A tyrosine on one strand of the target, a bacterial DUF1292 domain-containing protein, lay where a strand, a loop and a helix of a 64-residue minibinder converged. Around it stretched a sheet surface rich in acidic and polar side chains.

Target sequence: MNSMRFRAKYVSASENGDYYQVTFENTDPAGDAADMDGPDSPYLLIQRQFEDPDGGRCYVETHDEGYIGHFRLRSIEFSPSRLLLEIARDRNNRIEVIFDIGQSEFEEVERVIDIISGRSSPDDGHAL

Starting binder: SNYIILYVRAKTLDKSKDKELYSLAILILESPNKIIEYEGYIAEPQYYNKKRDMYRYRVYRKPQ

In silico complex, binder last:
């Protein structure tokens, strides 16, 4: 299997302007400027912006440069303990992230994932 | 949160970000570990990962 799989300590969602982003990482985002992690600090960033659409493609970035680029997302499955992402290319197209987040965190991140994946519209302001 | 995360590595700069974020990444590499202002965005340094030669910044719209 040519998939990437790692555990994340920190899962978060962010938005600014027309950018929507989720991150799965192992370095404390509140940490110091010094490099505090070991050589294997895996991360996944998924981002979409809507001001200048890119045919529905999302920016994907990981610690492994072979997974960096703009891709359509064939599928994205998200639960309180797991993310399974398939990007639209022939090889090295599956990313699995394992974590453990509470229901409130899950709902906050799920909202942004739904916007990124096109299941929800960013312009509706999304009535809760 | 009301910011986004920008990872910057010179090695992968050509795997291009969106236009404004690409420009910020260039400016960060030219003046690392400083606050950068560009086209109404503010980019604030958070940390540097020595093993990946990678900077992590928070990016947000400049307050009016």

That tyrosine was target Y19; below, residues belong to the binder unless assigned to the target. Every structure and outcome here came from prediction, and no affinity was measured.

The first mutant, R58N, replaced a strand 4 arginine that only grazed target P29. The complex was predicted to hold about as tightly as the starting one, which was kept. N58 made no lasting contact, and Q46 lost its hydrogen bond to the backbone of target P29, suggesting that neither interaction contributed much.

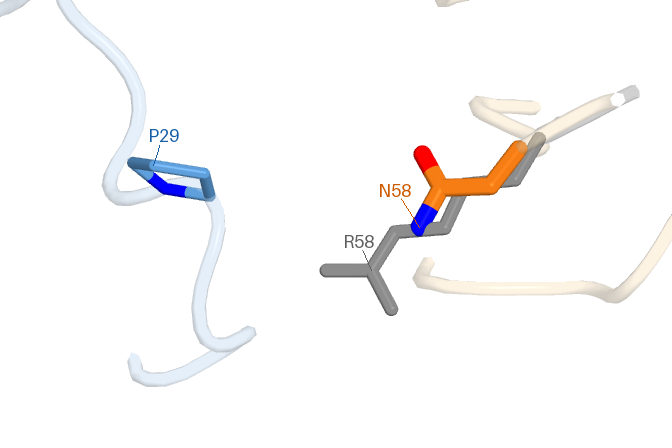
R58N beside target P29, with the old side chain gray, the new one orange and target residues blue. These views use one predicted model apiece and draw its polar contacts as dashes; the text follows the consensus of the predictions, so the two can differ.

R56L changed another strand 4 arginine, which formed a salt bridge with target E25 and rested against target P29. Per the model, it greatly impaired recognition. No reliable binding arrangement emerged. Leucine cannot pair with a carboxylate, so the missing salt bridge was the likely cause.

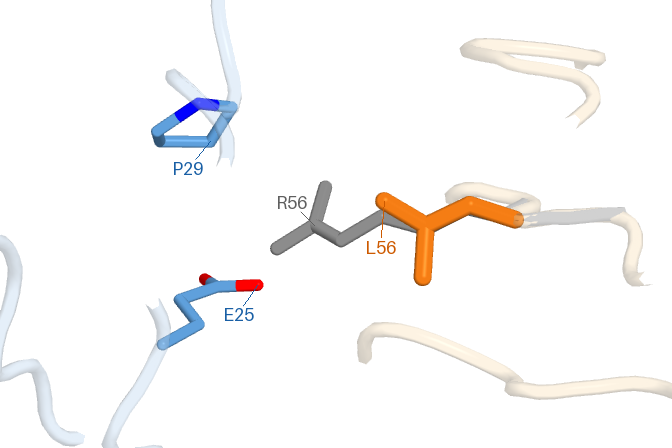
R56L overlaid on the earlier pose, with target E25 and P29.

L21F+N49V altered a helix leucine lying against target Y19 and a strand 3 asparagine with no stable partner. Predicted binding was about as strong as before, and the pair was not adopted. F21 still met target Y19, so the ring apparently did the leucine's job, while V49 reached target D40 without evident benefit.

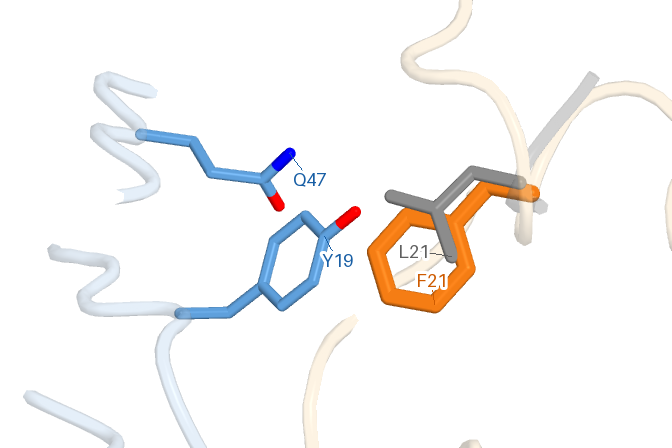
L21F with target Y19 and Q47.

R61M replaced a strand 4 residue whose backbone hydrogen-bonded to target N16. The modelled complex was less tight than that of the best design so far. M61 packed against target N16 instead, and K15 left target I68. Other contacts appeared elsewhere, however, so the contacts did not clearly explain the decline.

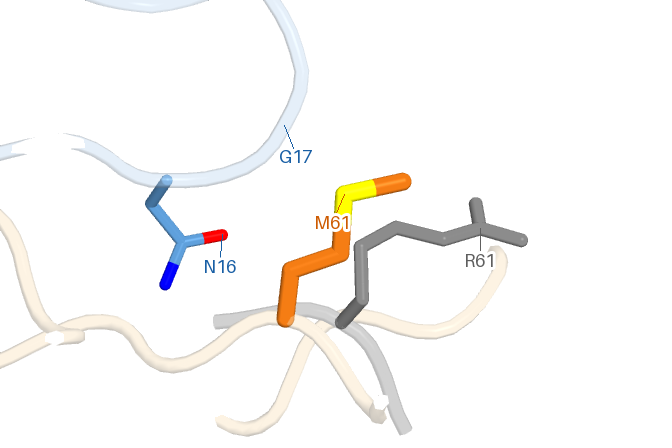
R61M with target N16 and G17.

Y7F+Y47N changed two tyrosines. Y7, on strand 1, hydrogen-bonded to target E25 and lay against target Y43, L45 and E61; Y47, on strand 3, covered target T27 and A33. Per the model, recognition improved, and this became the best design so far. F7 stayed against target Y43 and L45, N47 merely brushed the loop around target P29, and Y3 gained a backbone hydrogen bond with target E15. The hydroxyl at position 7 seemed dispensable, though neither mutation could be credited alone.

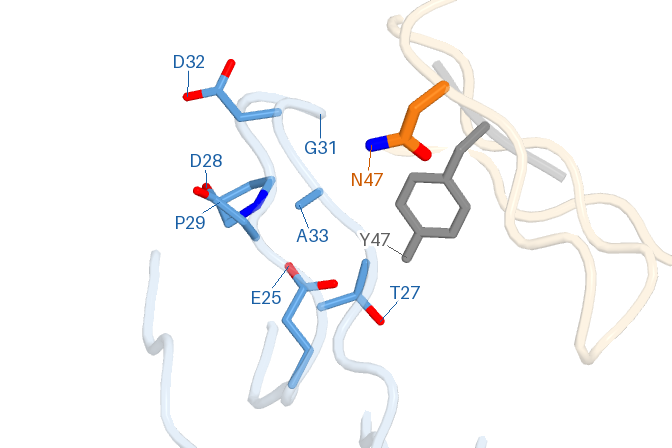
Y47N beside target T27, P29 and A33.

Next came S1D+I4E+S16N+Y60A. S1 paired with the backbone of target E15, I4 sat against target E15, Y19 and Q21, the S16 backbone bonded to target H70, and Y60 skimmed target N16. The mutant was predicted to bind far less strongly, with no dependable pose. Placing acids beside target E15 plausibly caused repulsion.

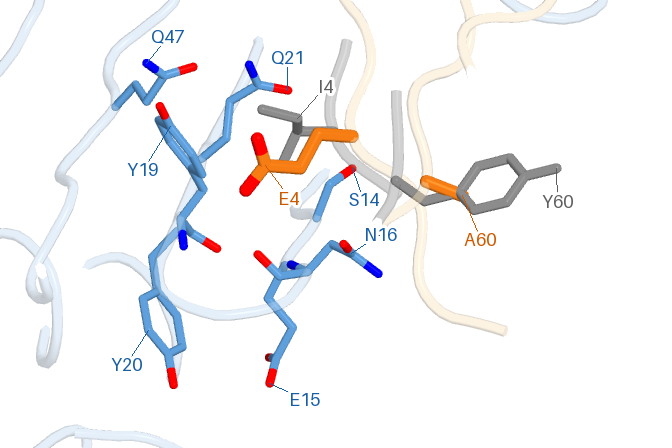
I4E and Y60A overlaid on the earlier pose, near target E15, N16, Y19 and Q21.

Y3K+R9T+D18R+R56M changed three loop residues and the partner of target E25. Y3 bonded to the backbone of target E15, R9 to target Y43 and T62, and D18 to target Q47 and H70 while touching target Y19. The computed complex was much weaker, and its geometry uncertain. Losing R56 may have sufficed, given the earlier leucine result.

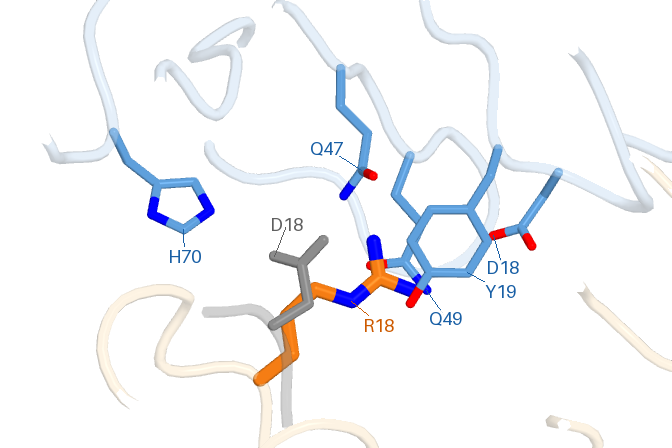
D18R overlaid on the earlier pose, with target Y19, Q47 and H70.

S16Q lengthened a loop residue that held target H70 through its backbone. Per the model, it greatly enhanced recognition, and it was carried forward. Q16 lay against target Y59 and hydrogen-bonded to target H70. The K17 backbone also bonded to that histidine, and R9 replaced K17 in a salt bridge with target E61. Glutamine's longer reach and polar tip probably helped the whole loop settle on this patch.

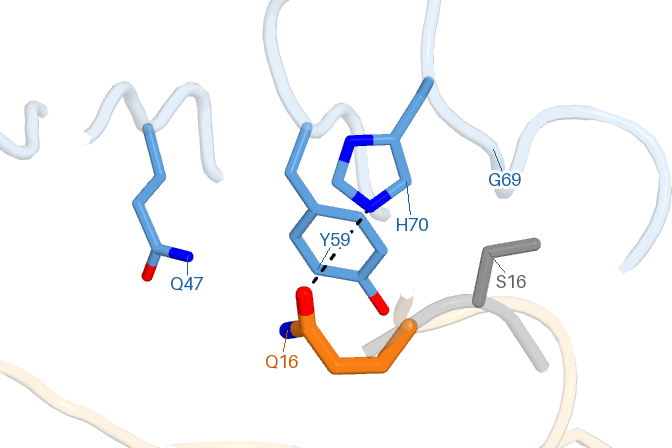
S16Q with target Y59 and H70.

K19H+Y60N replaced a helix lysine salt-bridged to target D52 and the strand 4 tyrosine skimming target N16. Predicted binding fell far below that of the best design so far. H19 made only glancing contacts, N60 remained marginal, and R9 lost its bonds to target Y43, E61 and T62. A shorter, mostly neutral histidine would poorly replace lysine's charge pairing, although Y60N may have contributed too.

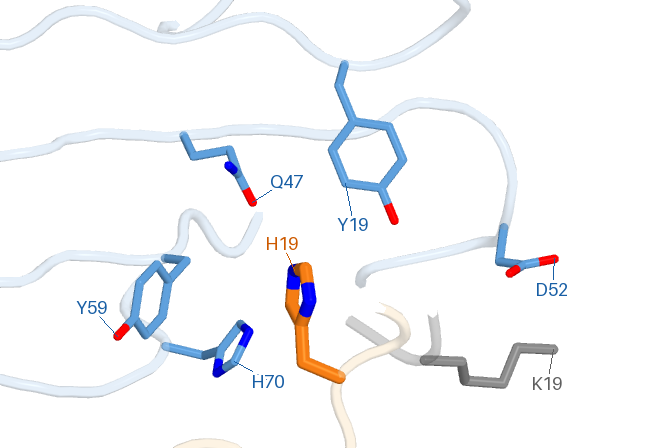
K19H with target Y19, Q47, D52 and H70.

In K15E+D18Y+N47S+R52K, the outgoing K15 touched target I68, D18 met target Y19 and Q47, and N47 brushed target G31 and D32. R52, in a loop, leaned on target H63 and bonded to the backbones of target P39 and S41. The complex was predicted to be far looser, and the binder could not be placed confidently. An added acid near an acidic surface, or lysine's more limited hydrogen bonding, could have been responsible.

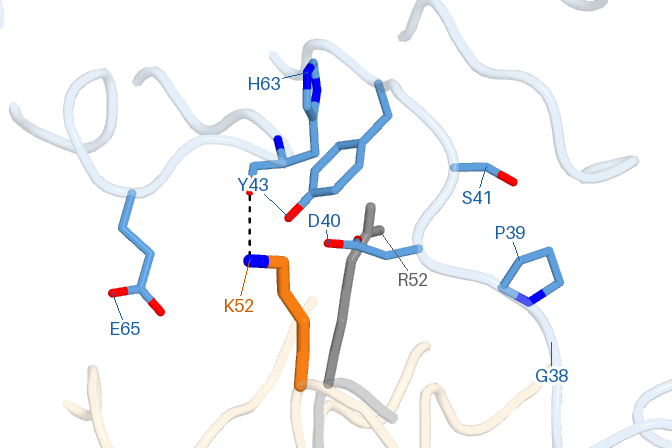
R52K with target P39, S41 and H63.

N47D+K51E+R56V+R58N altered the peripheral N47 and R58, along with K51, which touched target P39, and R56, the partner of target E25. Per the model, recognition was severely impaired. No convincing pose remained. Removing three positive charges and adding two negative ones probably suited this acidic target poorly.

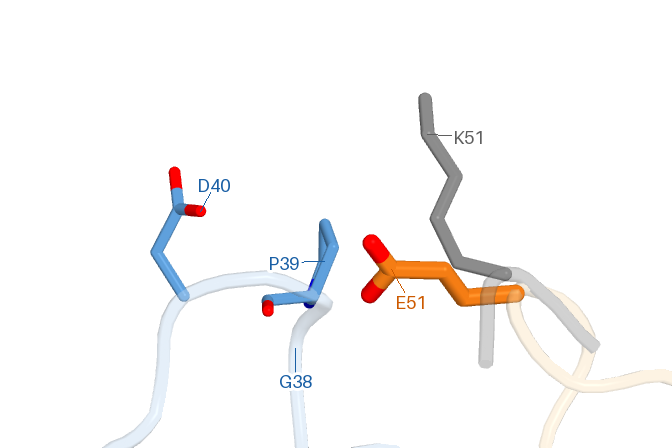
K51E overlaid on the earlier pose, beside target G38, P39 and D40.

Q16S+K17Y+K50E+P63E changed only loops. Q16 engaged target Y59 and H70, K17 also met target H70, and the other two had no stable contacts. The mutant was expected to bind much less strongly. S16 still touched target Y59, and Y17 reached target Q47, Y59 and E61, but D18 left target Y19. Undoing the glutamine was a likely cost, and the new glutamates, though making no steady contact, may have added repulsion.

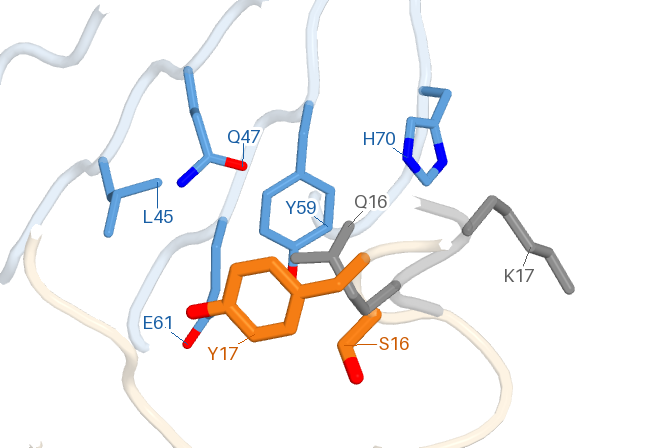
K17Y and Q16S near target Q47, Y59, E61 and H70, with the old binder overlaid on the new pose.

I4P+R58V replaced the strand 1 isoleucine nestled against target S14, Y19 and Q21, plus an arginine without a steady partner. The modelled complex was far weaker and had no trustworthy arrangement. Proline lacks a backbone NH and tends to distort strands, making it the likelier culprit, particularly as position 58 had tolerated asparagine.

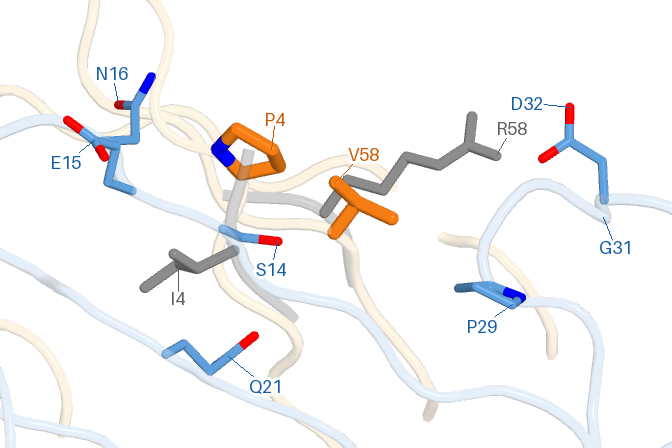
I4P and R58V overlaid on the earlier pose, with target S14, Q21 and P29.

R9L+D18E changed the loop arginine bonded to target Y43, E61 and T62, and the aspartate contacting target Y19 and Q47. Per the model, recognition suffered greatly. L9 hardly reached the target, while E18 touched target Y19, Q49 and H70 but approached the like charge of target D54. Q16 also came off target Y59. Lost arginine bonds, repulsion and a displaced loop were all possible causes.

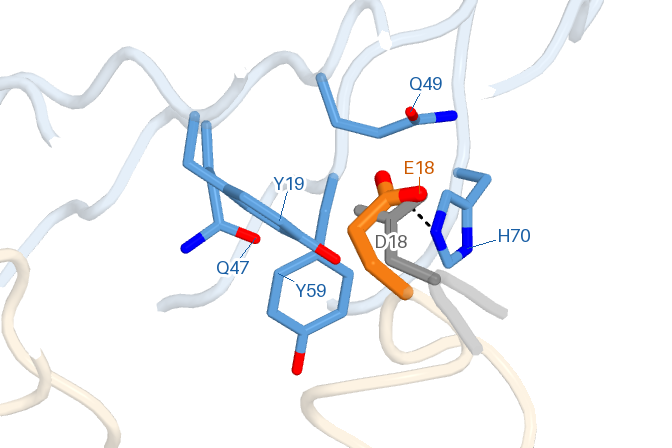
D18E with target Y19, Q47, Q49 and H70.

Y41I+R52L+R58L+Y60I replaced a strand 3 tyrosine lying on target Y19, the arginine holding target P39, S41 and H63, and two marginal strand 4 residues. Computed binding was much weaker, with no credible pose. Leucine could not reproduce R52's side-chain hydrogen bonds, and losing the ring at position 41 may also have mattered.

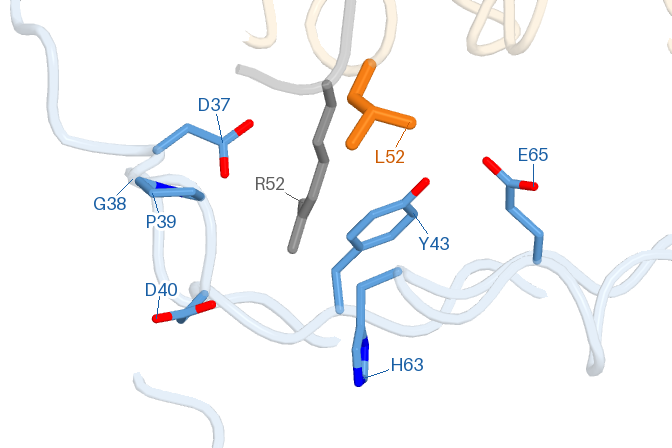
R52L overlaid on the earlier pose, with target P39, D40 and H63.

I4K+R9N+N49P+R58K changed I4, against target S14, Y19 and Q21, and R9, bonded to target Y43, E61 and T62, along with two residues lacking stable contacts. The complex was predicted to be far less tight, and no pose could be trusted. A charge at the isoleucine's packing site or a proline in strand 3 could each have been disruptive.

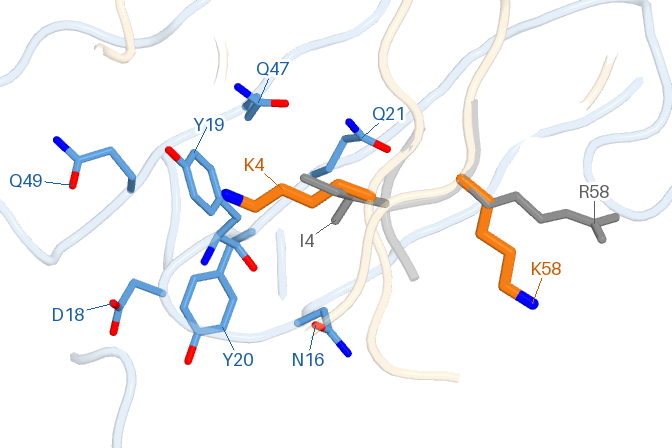
I4K and R58K overlaid on the earlier pose, with target N16, Y19 and Q21.

R9Q+E20L+Y41W+N47L again removed the arginine paired with target E61. E20, on the helix, hydrogen-bonded to target Y19 but sat near the negative target D52; Y41 touched the same tyrosine, and N47 grazed target G31 and D32. Per the model, recognition was enhanced, and this became the best design so far. L20 packed against target Y19, W41 spanned target N16 and Y19, and L47 met target A33, while Q9 scarcely touched anything. Better nonpolar packing and relief of repulsion plausibly outweighed the lost arginine bonds, though no mutation was tested alone.

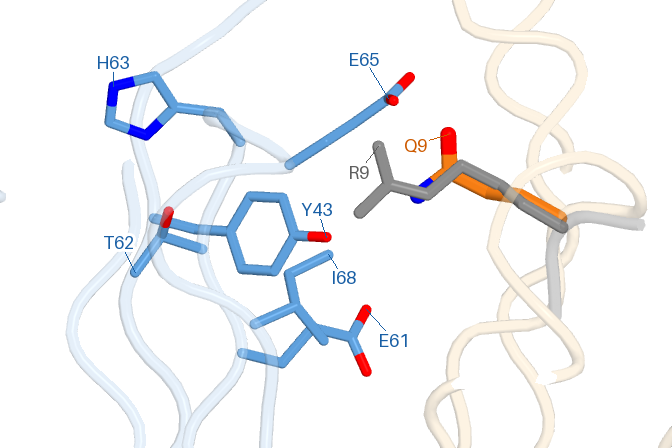
R9Q with target Y43, E61 and T62.

N2L+L20E changed a loop asparagine whose backbone bonded to target N16 and the leucine now resting on target Y19. The mutant was predicted to bind far less strongly, and no reliable placement was found. Restoring the acid probably hurt, but an effect of N2L could not be excluded.

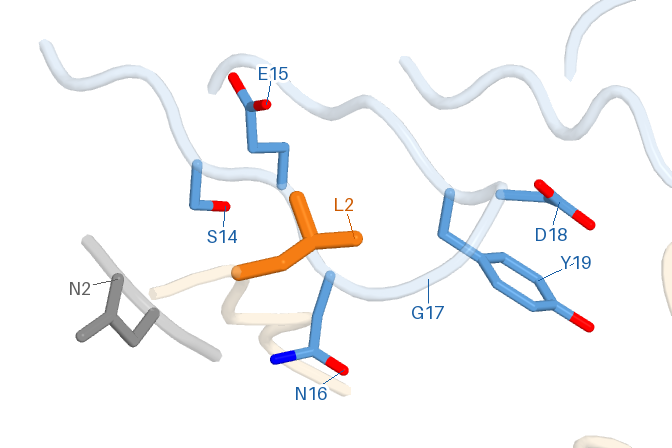
N2L overlaid on the earlier pose, with target S14, E15 and N16.

I4T+L20E paired that same reversal with a change to I4, then lying against target E15, Y19 and Q21. The modelled complex was much less tight. T4 retained only target Q21, E20 sat near the like charge of target E51, and S1 lost its backbone pairing with target A13 and E15. Both mutated positions had let go of target Y19, which suggested that nonpolar cover there mattered.

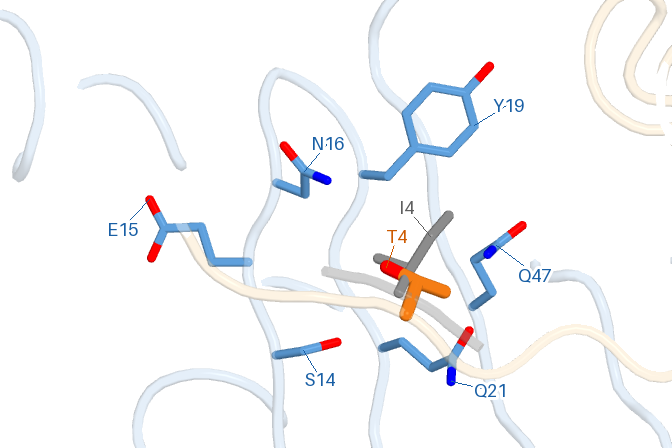
I4T with target E15, Y19 and Q21.

The best design overall therefore carried Y7F+R9Q+S16Q+E20L+Y41W+Y47L relative to the start. It was predicted to bind far better than the starting binder, through a confidently modelled interface.

Final binder: SNYIILFVQAKTLDKQKDKLLYSLAILILESPNKIIEYEGWIAEPQLYNKKRDMYRYRVYRKPQ

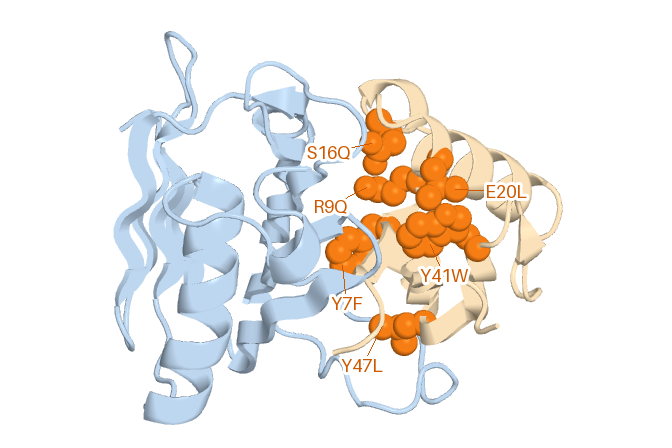
The final complex, with the target pale blue, the binder pale orange and side chains that differ from the start as orange spheres.

Taken together, the predictions favored a binder that surrounded target Y19 with nonpolar side chains, here I4, L20, L21 and W41, while its N-terminal backbone hydrogen-bonded along target A13 to N16. The clearest preferences, each isolated by a single mutation, were arginine at position 56 for target E25 and glutamine at position 16 beside target Y59 and H70; arginine also outperformed methionine at position 61. Combined mutations gave weaker support for keeping R52 near target D40 and H63. An aromatic ring at position 7 covered target Y43 and L45 without needing a hydroxyl, and positions 9 and 58 could do without arginine in some settings. The predictions argued against removing the charge at position 56 and, less directly, against polar or charged residues at position 4, prolines in strands, and added acids facing this already acidic surface, especially at position 20.